# Changing a nanobody against a cupin protein, residue by residue

The target was a bacterial cupin 2 domain-containing protein.

Target sequence: MNIYDLPQLPLTEELVTNLLKNKNVRVERIISAGQTTDWYDQDETEFVILLQGNASLEFENKEVSLKQGETILINAHEKHRVSYTSSEPPCIWLCIFTK

Starting nanobody, numbered sequentially along the chain like the target: QVQLVESGGGLVQPGGSLRLSCVASGFTVSEYQMNWFRQAPGKEREFVAGVTAKEGRAYYADSVKGRFTVSRDDAKNTVYLQMNSLKPEDTGVYYCKRSRPRVSSGLWGQGTQVTVSS

Modelled complex:
């Protein structure tokens, strides 16, 4: 698949595509367009790449903005949420989860 | 089919207590992060409390810390919200939600009304 191929817009909810899953690693493509999320506390370490769009992540003590091409490592048990995602263009996330 | 059903809301005086239940059907509640939200009239839904997948660690919004306790009963596939020392500001519809990372969409219950007034 082409990771930049978009679904039909507008999106009412994020689109999640599993790209790889084995016992050690899970890789997802996520497309969002204006959605924000709950606070989340996860057992996995997550490496995030924002391939398209603009987004912000809130952590307990900081907020991090991501532009296209930027990355962030989210350690296990770091509470976080998505506080902003752009709609035009939509955000394309590549998320890599490992233990 | 999957669903969440909240119950236990009602009218209570300030300082009172209520226990809300969220019964899950069609999936195992311990495999997901489960959150409580509330919505006051004319306001947006706000996060209240949650319990992590598997380990079941509780976490809370600052406005409810020390007053509310979230818990999960895996045998009953149910999440609870114990609300103590209730204030008029706690009035609203309380929703249970199944959550996952990076995704705002999820399974919501229909909500249960909590009204705190003298």
């Amino acid at each position: 698949m082409n990771i930049y191929d978009l679904p039909q817009l507008p999106l009412t909810e994020e689109l999640v595509t599993n790209l790889l899953k084995n016992k050690n690693v899970r890789v997802e493509r996520i497309i969002s367009a204006g959605q924000t999320t709950d606070w989340y506390d996860q057992d996995e370490t997550e490496f995030v790449i924002l391939l398209q769009g603009n987004a912000s992540l809130e952590f307990e003590n900081k907020e991090v903005s991501l532009k296209q091409g930027e990355t962030i490592l989210i350690n296990a048990h770091e509470k976080h949420r998505v506080s902003y995602t752009s709609s035009e263009p939509p955000c394309i996330w590549l998320c890599i989860f490992t233990k | 089919q999957v669903q969440l059903v909240e119950s236990g809301g009602g009218l209570v005086q300030p300082g009172g207590s209520l226990r809300l239940s969220c019964v899950a059907s069609g999936f195992t509640v311990s495999e997901y992060q489960m959150n409580w939200f509330r919505q006051a009239p004319g306001k947006e839904r706000e996060f209240v409390a949650g319990v992590t997948a598997k380990e079941g660690r509780a976490y809370y919004a600052d406005s409810v810390k020390g007053r509310f306790t979230v818990s999960r009963d895996d045998a009953k596939n149910t999440v609870y919200l114990q609300m103590n020392s209730l204030k008029p500001e706690d009035t609203g519809v309380y929703y249970c939600k199944r959550s996952r990372p990076r995704v705002s969409s999820g399974l919501w219950g229909q909500g249960t009304q909590v009204t705190v007034s003298s």

Every structure and outcome here reflects how a prediction model saw the interface, and none was measured in a lab.

## The CDR loops

Trial 1 made the change R102G in the nanobody's CDR3, and it underperformed the starting design in silico. Glycine removed a long, positively charged side chain and gave the backbone more freedom. Neither version had a reliable predicted position on the target, so the loss could not be traced to a contact. The starting design remained the baseline.

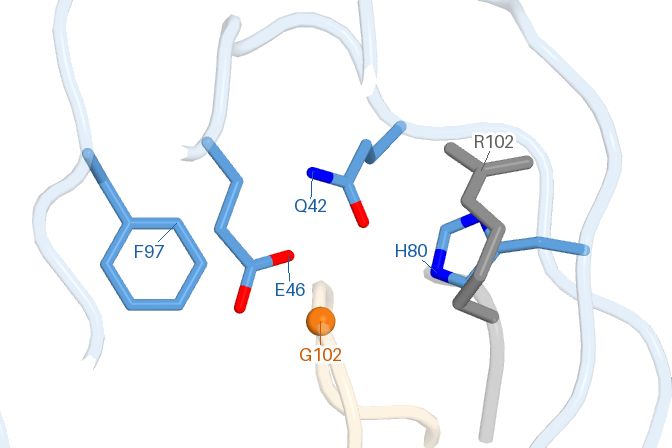
R102G near target Gln42, Glu46, His80 and Phe97, with the old binder laid onto the new pose, the old side chain gray, the new one orange and target residues blue. In every panel, a dashed line is a polar contact in that particular model; the description keeps to bonds found in a majority of the models.

Trial 2 combined S99G and S104G, both in CDR3, and was predicted to bind worse. The two serines gave up their hydroxyls, and the loop may have become floppier. The binding mode stayed uncertain, and neither change could be blamed alone.

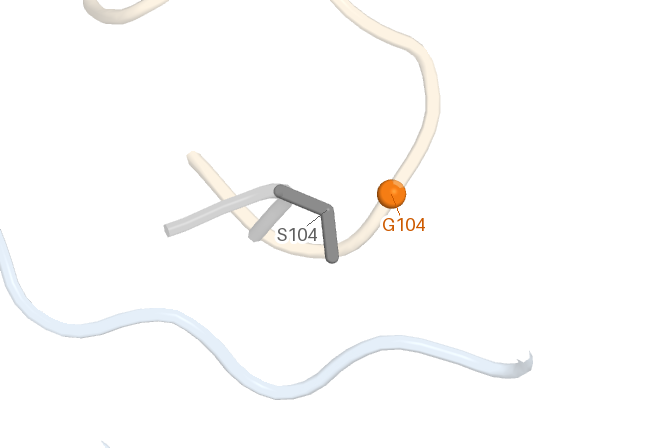
S104G, with the old binder laid onto the new pose and no target residue close enough to draw.

In trial 3, R102T was expected to reduce affinity. Threonine is short, branched and neutral, but like glycine it left the nanobody without a dependable placement, so contacts offered no explanation.

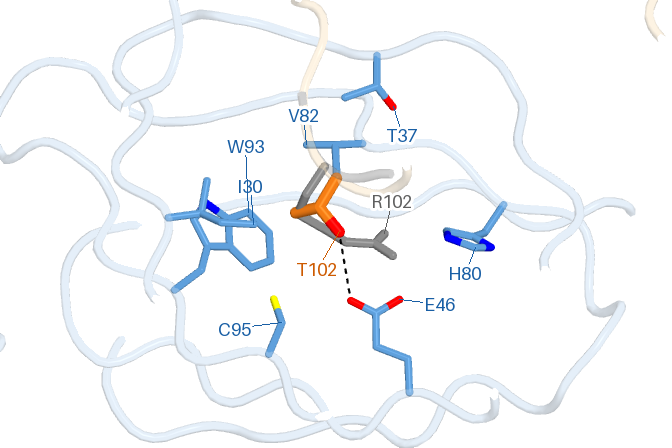
R102T with target Ile30, Thr37, Glu46, His80, Val82, Trp93 and Cys95.

Trial 4 paired Q33R in CDR1 with P101K in CDR3, and the pair underperformed in silico. Both added positive charge, and the second also removed a proline's restraint on the backbone. The complex remained too uncertain to say which mattered.

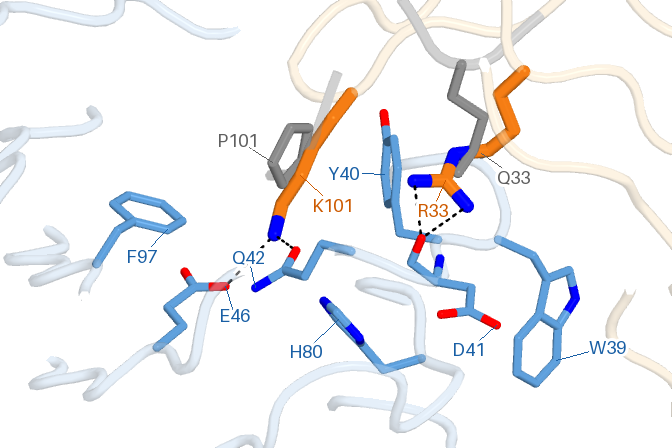
Q33R and P101K with target Trp39 through Gln42, Glu46, His80 and Phe97.

K54R in CDR2 and R100D in CDR3 made up trial 5, which was predicted to bind worse. The first change kept a positive charge and the second reversed one. The reversal was chemically more drastic, but no trustworthy structure emerged to implicate it.

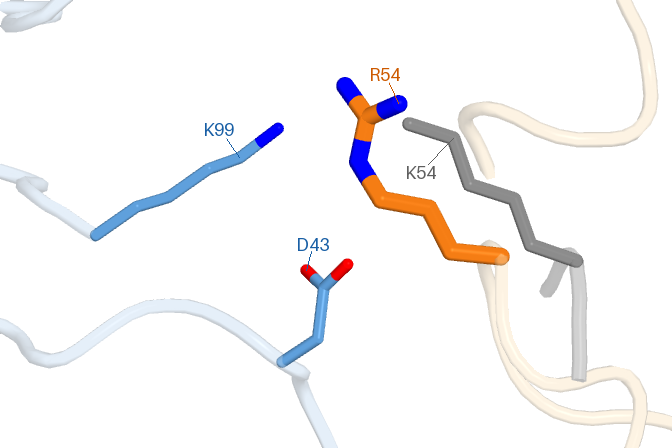
K54R with the target's Asp43 and Lys99.

Trial 6 tested A53R in CDR2 and performed about like the baseline in silico. Trading a methyl group for a long, charged side chain did not settle the nanobody on the target, and the change was not kept.

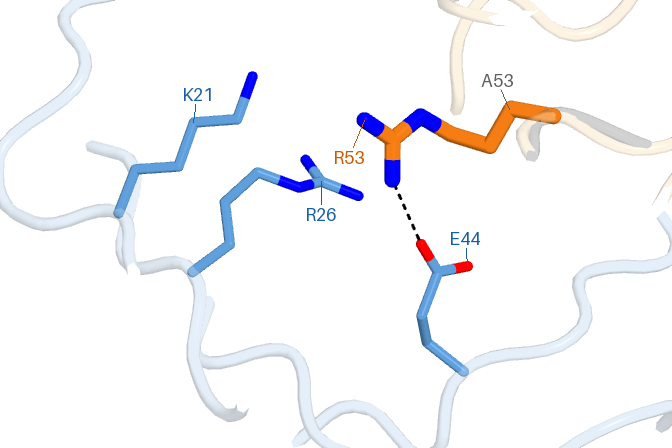
A53R near target Lys21, Arg26 and Glu44, with the old binder laid onto the new pose.

With Q33H in CDR1 and V103E in CDR3, trial 7 was expected to reduce affinity. An amide became a ring, and a small hydrophobic side chain became an acid. No clear binding mode appeared, leaving their separate effects unknown.

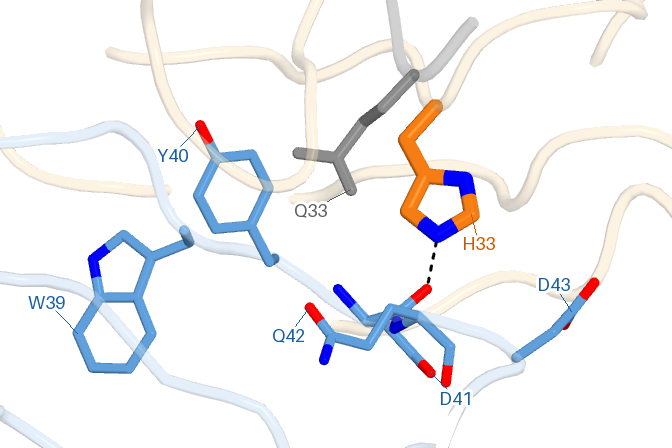
Q33H beside the target stretch from Trp39 to Asp43.

Trial 8, R57N in CDR2, was predicted to bind about as well as the baseline. Asparagine lacks arginine's charge and reach, but neither design had a well-defined interface in which to judge them. Arg57 stayed.

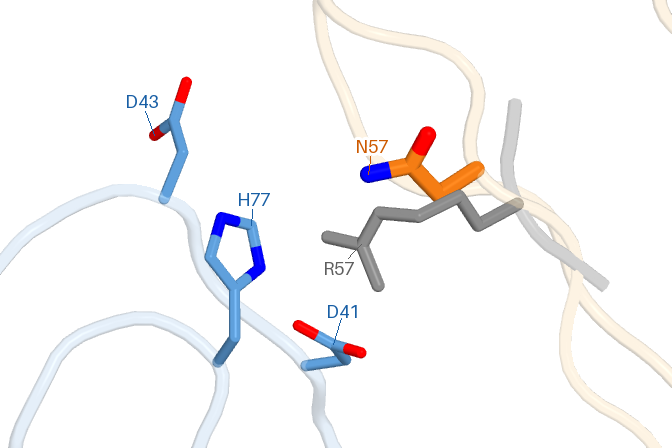
R57N with target Asp41, Asp43 and His77.

## Around the target's Asp38 to Asp43 loop

Trial 9 introduced A53G in CDR2, which outperformed the starting design in silico. The nanobody now had a credible placement, with Gly53 just grazing the target's Asp43. So light a touch hardly explained the gain. Losing the methyl group may instead have let CDR2 bend or approach the target loop more easily. Gly53 entered the baseline.

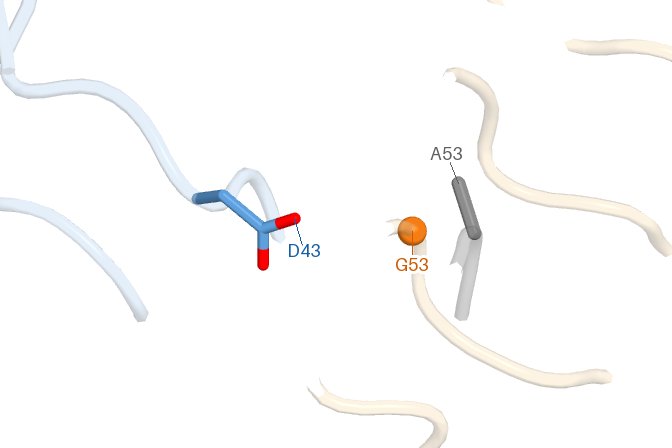
A53G beside the target's Asp43.

Trial 10 added Y32F in CDR1 and S99L in CDR3, and the result was predicted to bind far better. The nanobody's Tyr32 had made no consistent contact, whereas Phe32 brushed the target's Tyr40. Ser99 had already rested against Tyr40, and Leu99 lay against both it and the target's Asp38. A larger hydrophobic side chain plausibly suited that aromatic ring, though the credit belonged to the pair.

Contacts shifted elsewhere too. In CDR2, Thr52 gained a hydrogen bond to the backbone of target Asp41, Tyr59 also hydrogen-bonded to Asp41, and Arg57 formed a salt bridge with target Asp43. Hydrogen bonds from the nanobody's Glu55, Arg102 and Ser105 to the target's His77, Gln42 and Glu13, respectively, disappeared. Both changes were carried forward.

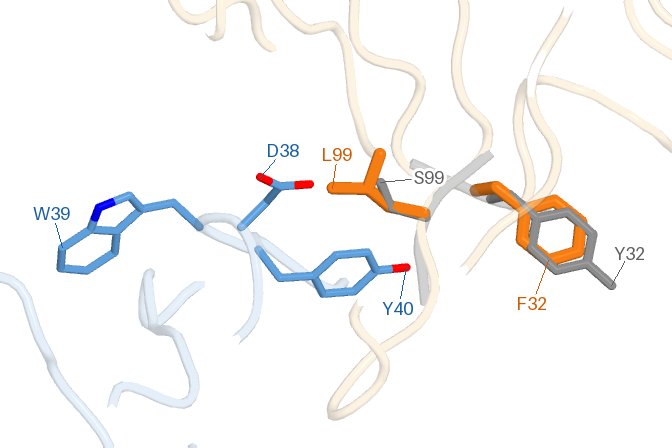
Y32F and S99L with target Asp38, Trp39 and Tyr40.

## Near the target's Glu14, Ile30 and Asp43

In trial 11, V103Y in CDR3 underperformed the baseline in silico by a wide margin. Val103 had nestled against the target's Glu14 and Ile30, while tyrosine lay against Val16 instead. The nanobody's Ser105 regained its hydrogen bond to target Glu13, but its framework Phe37 lost touch with target Asp38, and its Ser104 with target Thr37. The ring was probably too large for valine's place and displaced its neighbors.

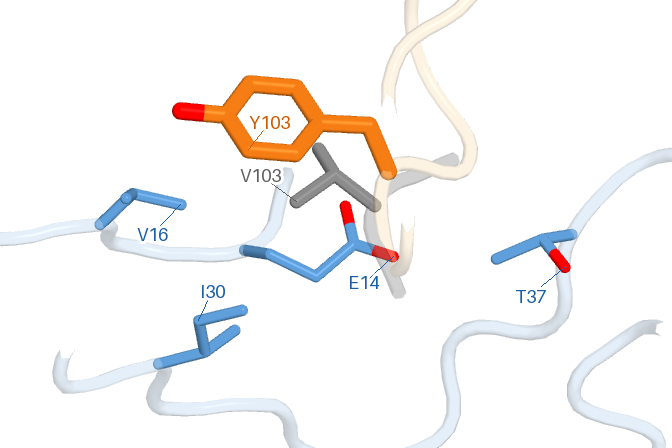
V103Y with target Glu14, Val16, Ile30 and Thr37.

Trial 12 tried G53S in CDR2 and was expected to reduce affinity. Serine made a hydrogen bond to the target's Asp43, which glycine had only skimmed. The nanobody's Lys54 also came to rest against Asp43, and its Arg102 recovered a hydrogen bond to target Gln42.

However, the backbone of Lys54 lost its hydrogen bond to Asp43, Arg57 lost its salt bridge there, and Thr52 let go of the target's Asp41 backbone. One new hydrogen bond can cost several others. Since glycine had also beaten alanine, this position seemed to work best without a side chain, and Gly53 stayed.

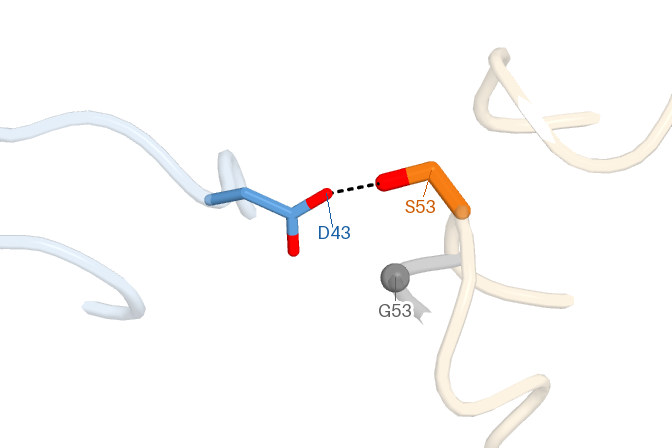
G53S next to the target's Asp43.

V103K, the CDR3 change in trial 13, was predicted to bind much worse. Valine's contacts with target Glu14 and Ile30 gave way to a complex that could not be modelled reliably. A lysine might look attractive beside a glutamate, but together with the tyrosine result, this suggested that the site favored a compact hydrophobic group.

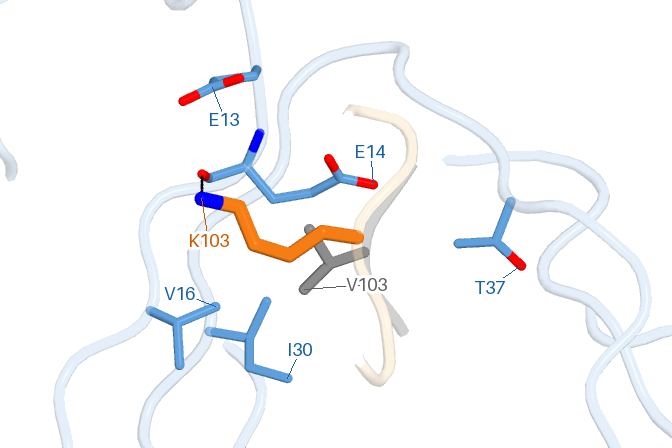
V103K with target Glu13, Glu14, Val16, Ile30 and Thr37.

## The site around the target's Glu46 and His80

Trial 14 reversed a CDR3 charge with R102E, which was expected to enhance affinity greatly. Arg102 had seemed well placed, with a salt bridge to the target's Glu46, a hydrogen bond to His80, and contacts with Ile30, Val82 and Trp93. Glu102 kept the His80 bond but sat against Glu46, bringing two acids together.

Those local contacts did not explain the gain. Elsewhere, the backbone of the nanobody's Gln33 gained a hydrogen bond to target Tyr40, its Pro101 met target Gln42, and its Val103 reached target Val16, although Leu99 lost contact with target Asp38. Glutamate may have allowed CDR3 as a whole to sit better. Glu102 joined the baseline.

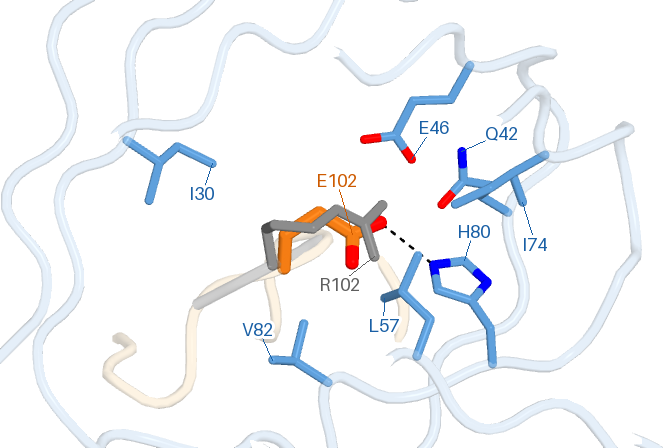
R102E among target Ile30, Gln42, Glu46, Leu57, Ile74, His80 and Val82.

Trial 15 made E102Q and underperformed the new baseline in silico. Glutamine removed the like-charge pairing, hydrogen-bonded to both target Glu46 and His80, and touched Val82. Yet the nanobody's Pro101 and Val103 lost their recently gained contacts with target Gln42 and Val16.

The two side chains are nearly the same size, so shortness alone was unlikely to explain glutamate's advantage. Glycine and threonine had also fared worse than arginine in the starting design. The carboxylate itself seemed to matter, for reasons the contacts left open, and Glu102 was retained.

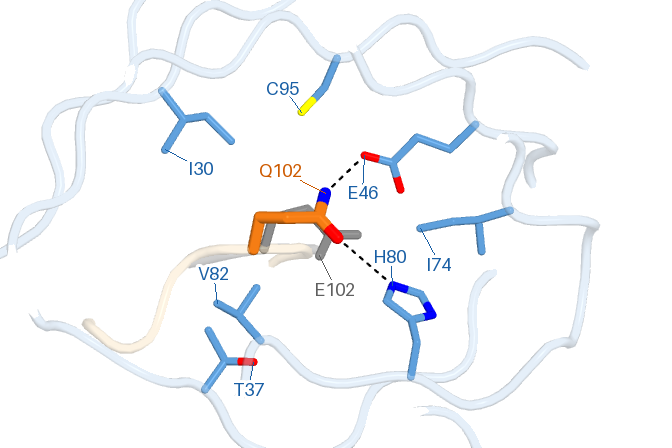
E102Q among target Ile30, Thr37, Glu46, Ile74, His80, Val82 and Cys95.

## Around the target's Tyr40 and Thr37

Trial 16 combined L99F and R100I in CDR3, and predicted affinity fell sharply. Leu99 had leaned on the target's Tyr40, and Arg100 had formed a salt bridge with target Glu28 despite the nearby positive charge of Arg26. The variant had no dependable placement. Isoleucine could not supply that salt bridge, and phenylalanine may have crowded Tyr40, but the two effects were not separated.

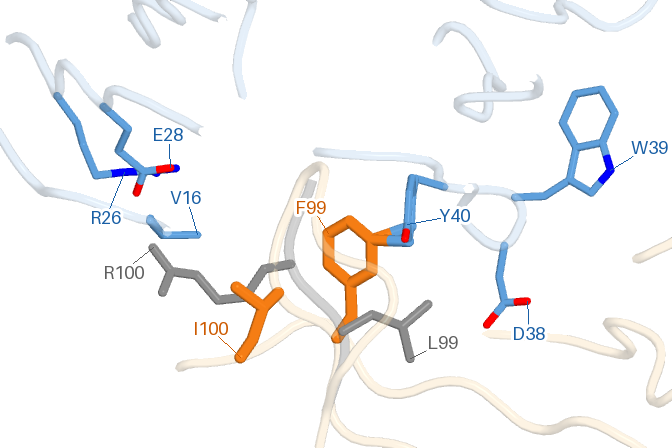
L99F and R100I with target Val16, Arg26, Glu28 and Asp38 through Tyr40.

For trial 17, Q33M in CDR1 came with P101D in CDR3, and the design was predicted to bind far worse. Gln33 had hydrogen-bonded to the backbone of target Trp39 and Asp41, and had both lain against Tyr40 and bonded to it through its own backbone. Pro101 had fitted against target Tyr40, Gln42 and Phe97.

With both replaced, the binding mode became uncertain. Methionine lacks glutamine's hydrogen-bonding amide, and aspartate puts a charge where a rigid, nonpolar ring had met aromatic residues. Either could have been responsible.

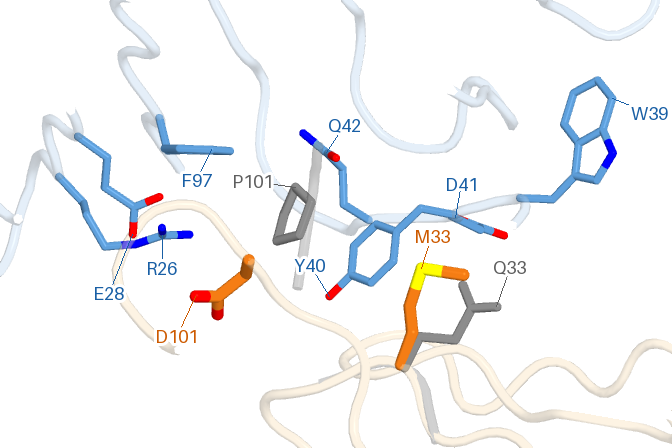
Q33M and P101D with target Arg26, Glu28, Trp39 through Gln42 and Phe97, the variant laid onto the earlier design's pose.

In trial 18, the CDR3 change S104H was expected to reduce affinity substantially. Ser104 had hydrogen-bonded to the target's Glu14 through both its side chain and its backbone, while resting against Thr37. With histidine, the nanobody could no longer be placed with confidence. The ring was probably too bulky to copy the small hydroxyl's geometry.

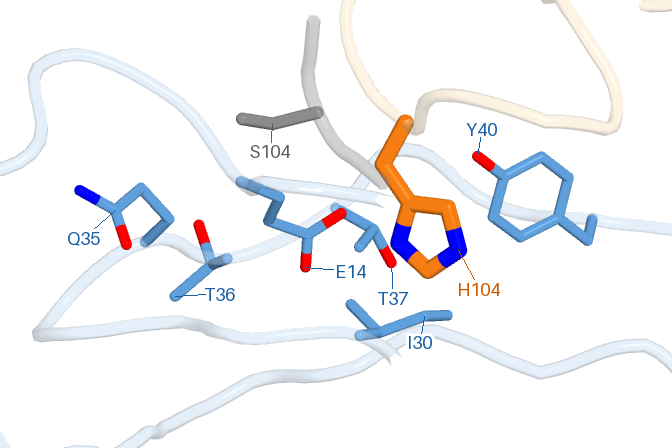
S104H with target Glu14, Ile30, Gln35 through Thr37 and Tyr40.

## CDR2 and the target's His77

Trial 19 tested R57H in CDR2, which heavily underperformed in silico. Arg57 had formed salt bridges with target Asp41 and Asp43, and had both hydrogen-bonded to and lain against His77. Histidine, shorter and mostly neutral, held no lasting contact. The nanobody's Glu55 picked up a hydrogen bond to His77, but its Gln33 backbone, Thr52 and Tyr59 lost interactions with target Tyr40, Asp41 and Lys79, respectively.

Arginine's reach and charge appeared to anchor this region. Asparagine had made little difference in trial 8, perhaps because that baseline had no settled interface to disrupt.

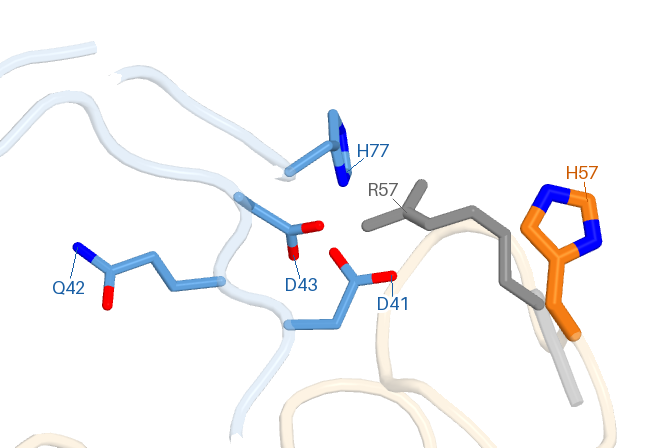
R57H with target Asp41, Gln42, Asp43 and His77.

## What this target wants from a binder

The best design came from trial 14 and carried Y32F, A53G, S99L and R102E. It had a confidently modelled interface and was predicted to bind far better than the starting nanobody.

Final sequence: QVQLVESGGGLVQPGGSLRLSCVASGFTVSEFQMNWFRQAPGKEREFVAGVTGKEGRAYYADSVKGRFTVSRDDAKNTVYLQMNSLKPEDTGVYYCKRLRPEVSSGLWGQGTQVTVSS

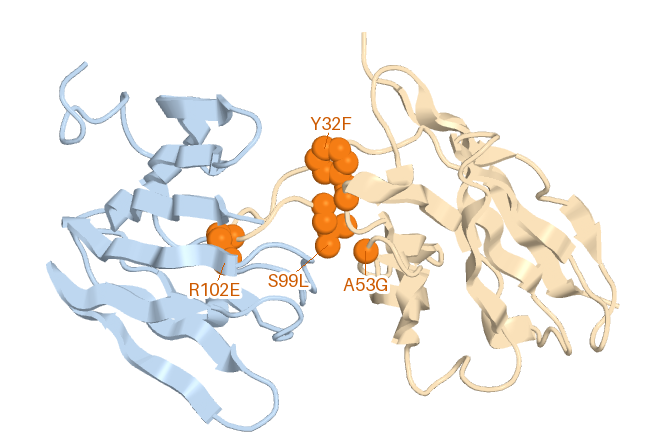
The whole final complex, with the target pale blue, the binder pale orange and the side chains that differ from the start as orange spheres.

The predictions favored a close, largely polar grip on the target's Asp38 to Asp43 loop. On the nanobody, Arg57 supplied a long, positive side chain for target Asp41 and Asp43, while Gly53 seemed to leave room for Thr52, the Lys54 backbone and Tyr59 to make hydrogen bonds. Gln33 offered an amide to the target's backbone. Lys97 and Phe37 met target Asp38, though neither was varied. Around target Tyr40, the favored design had nonpolar Leu99 and Pro101, with Phe32 adopted alongside the leucine.

Further along CDR3, the models preferred glutamate at 102 by target His80, a compact valine at 103 against target Glu14, Val16 and Ile30, and a small serine at 104 to hydrogen-bond with Glu14. Arg100 paired with target Glu28, although it was never changed alone.

The predictions argued against bulk or charge at nanobody position 103, a ring at 104, histidine at 57, and even alanine or serine at 53. They also warned against judging a residue only by its own contacts: Ser53 and Gln102 each gained a hydrogen bond, yet both were predicted to bind worse as their neighbors lost hold of the target.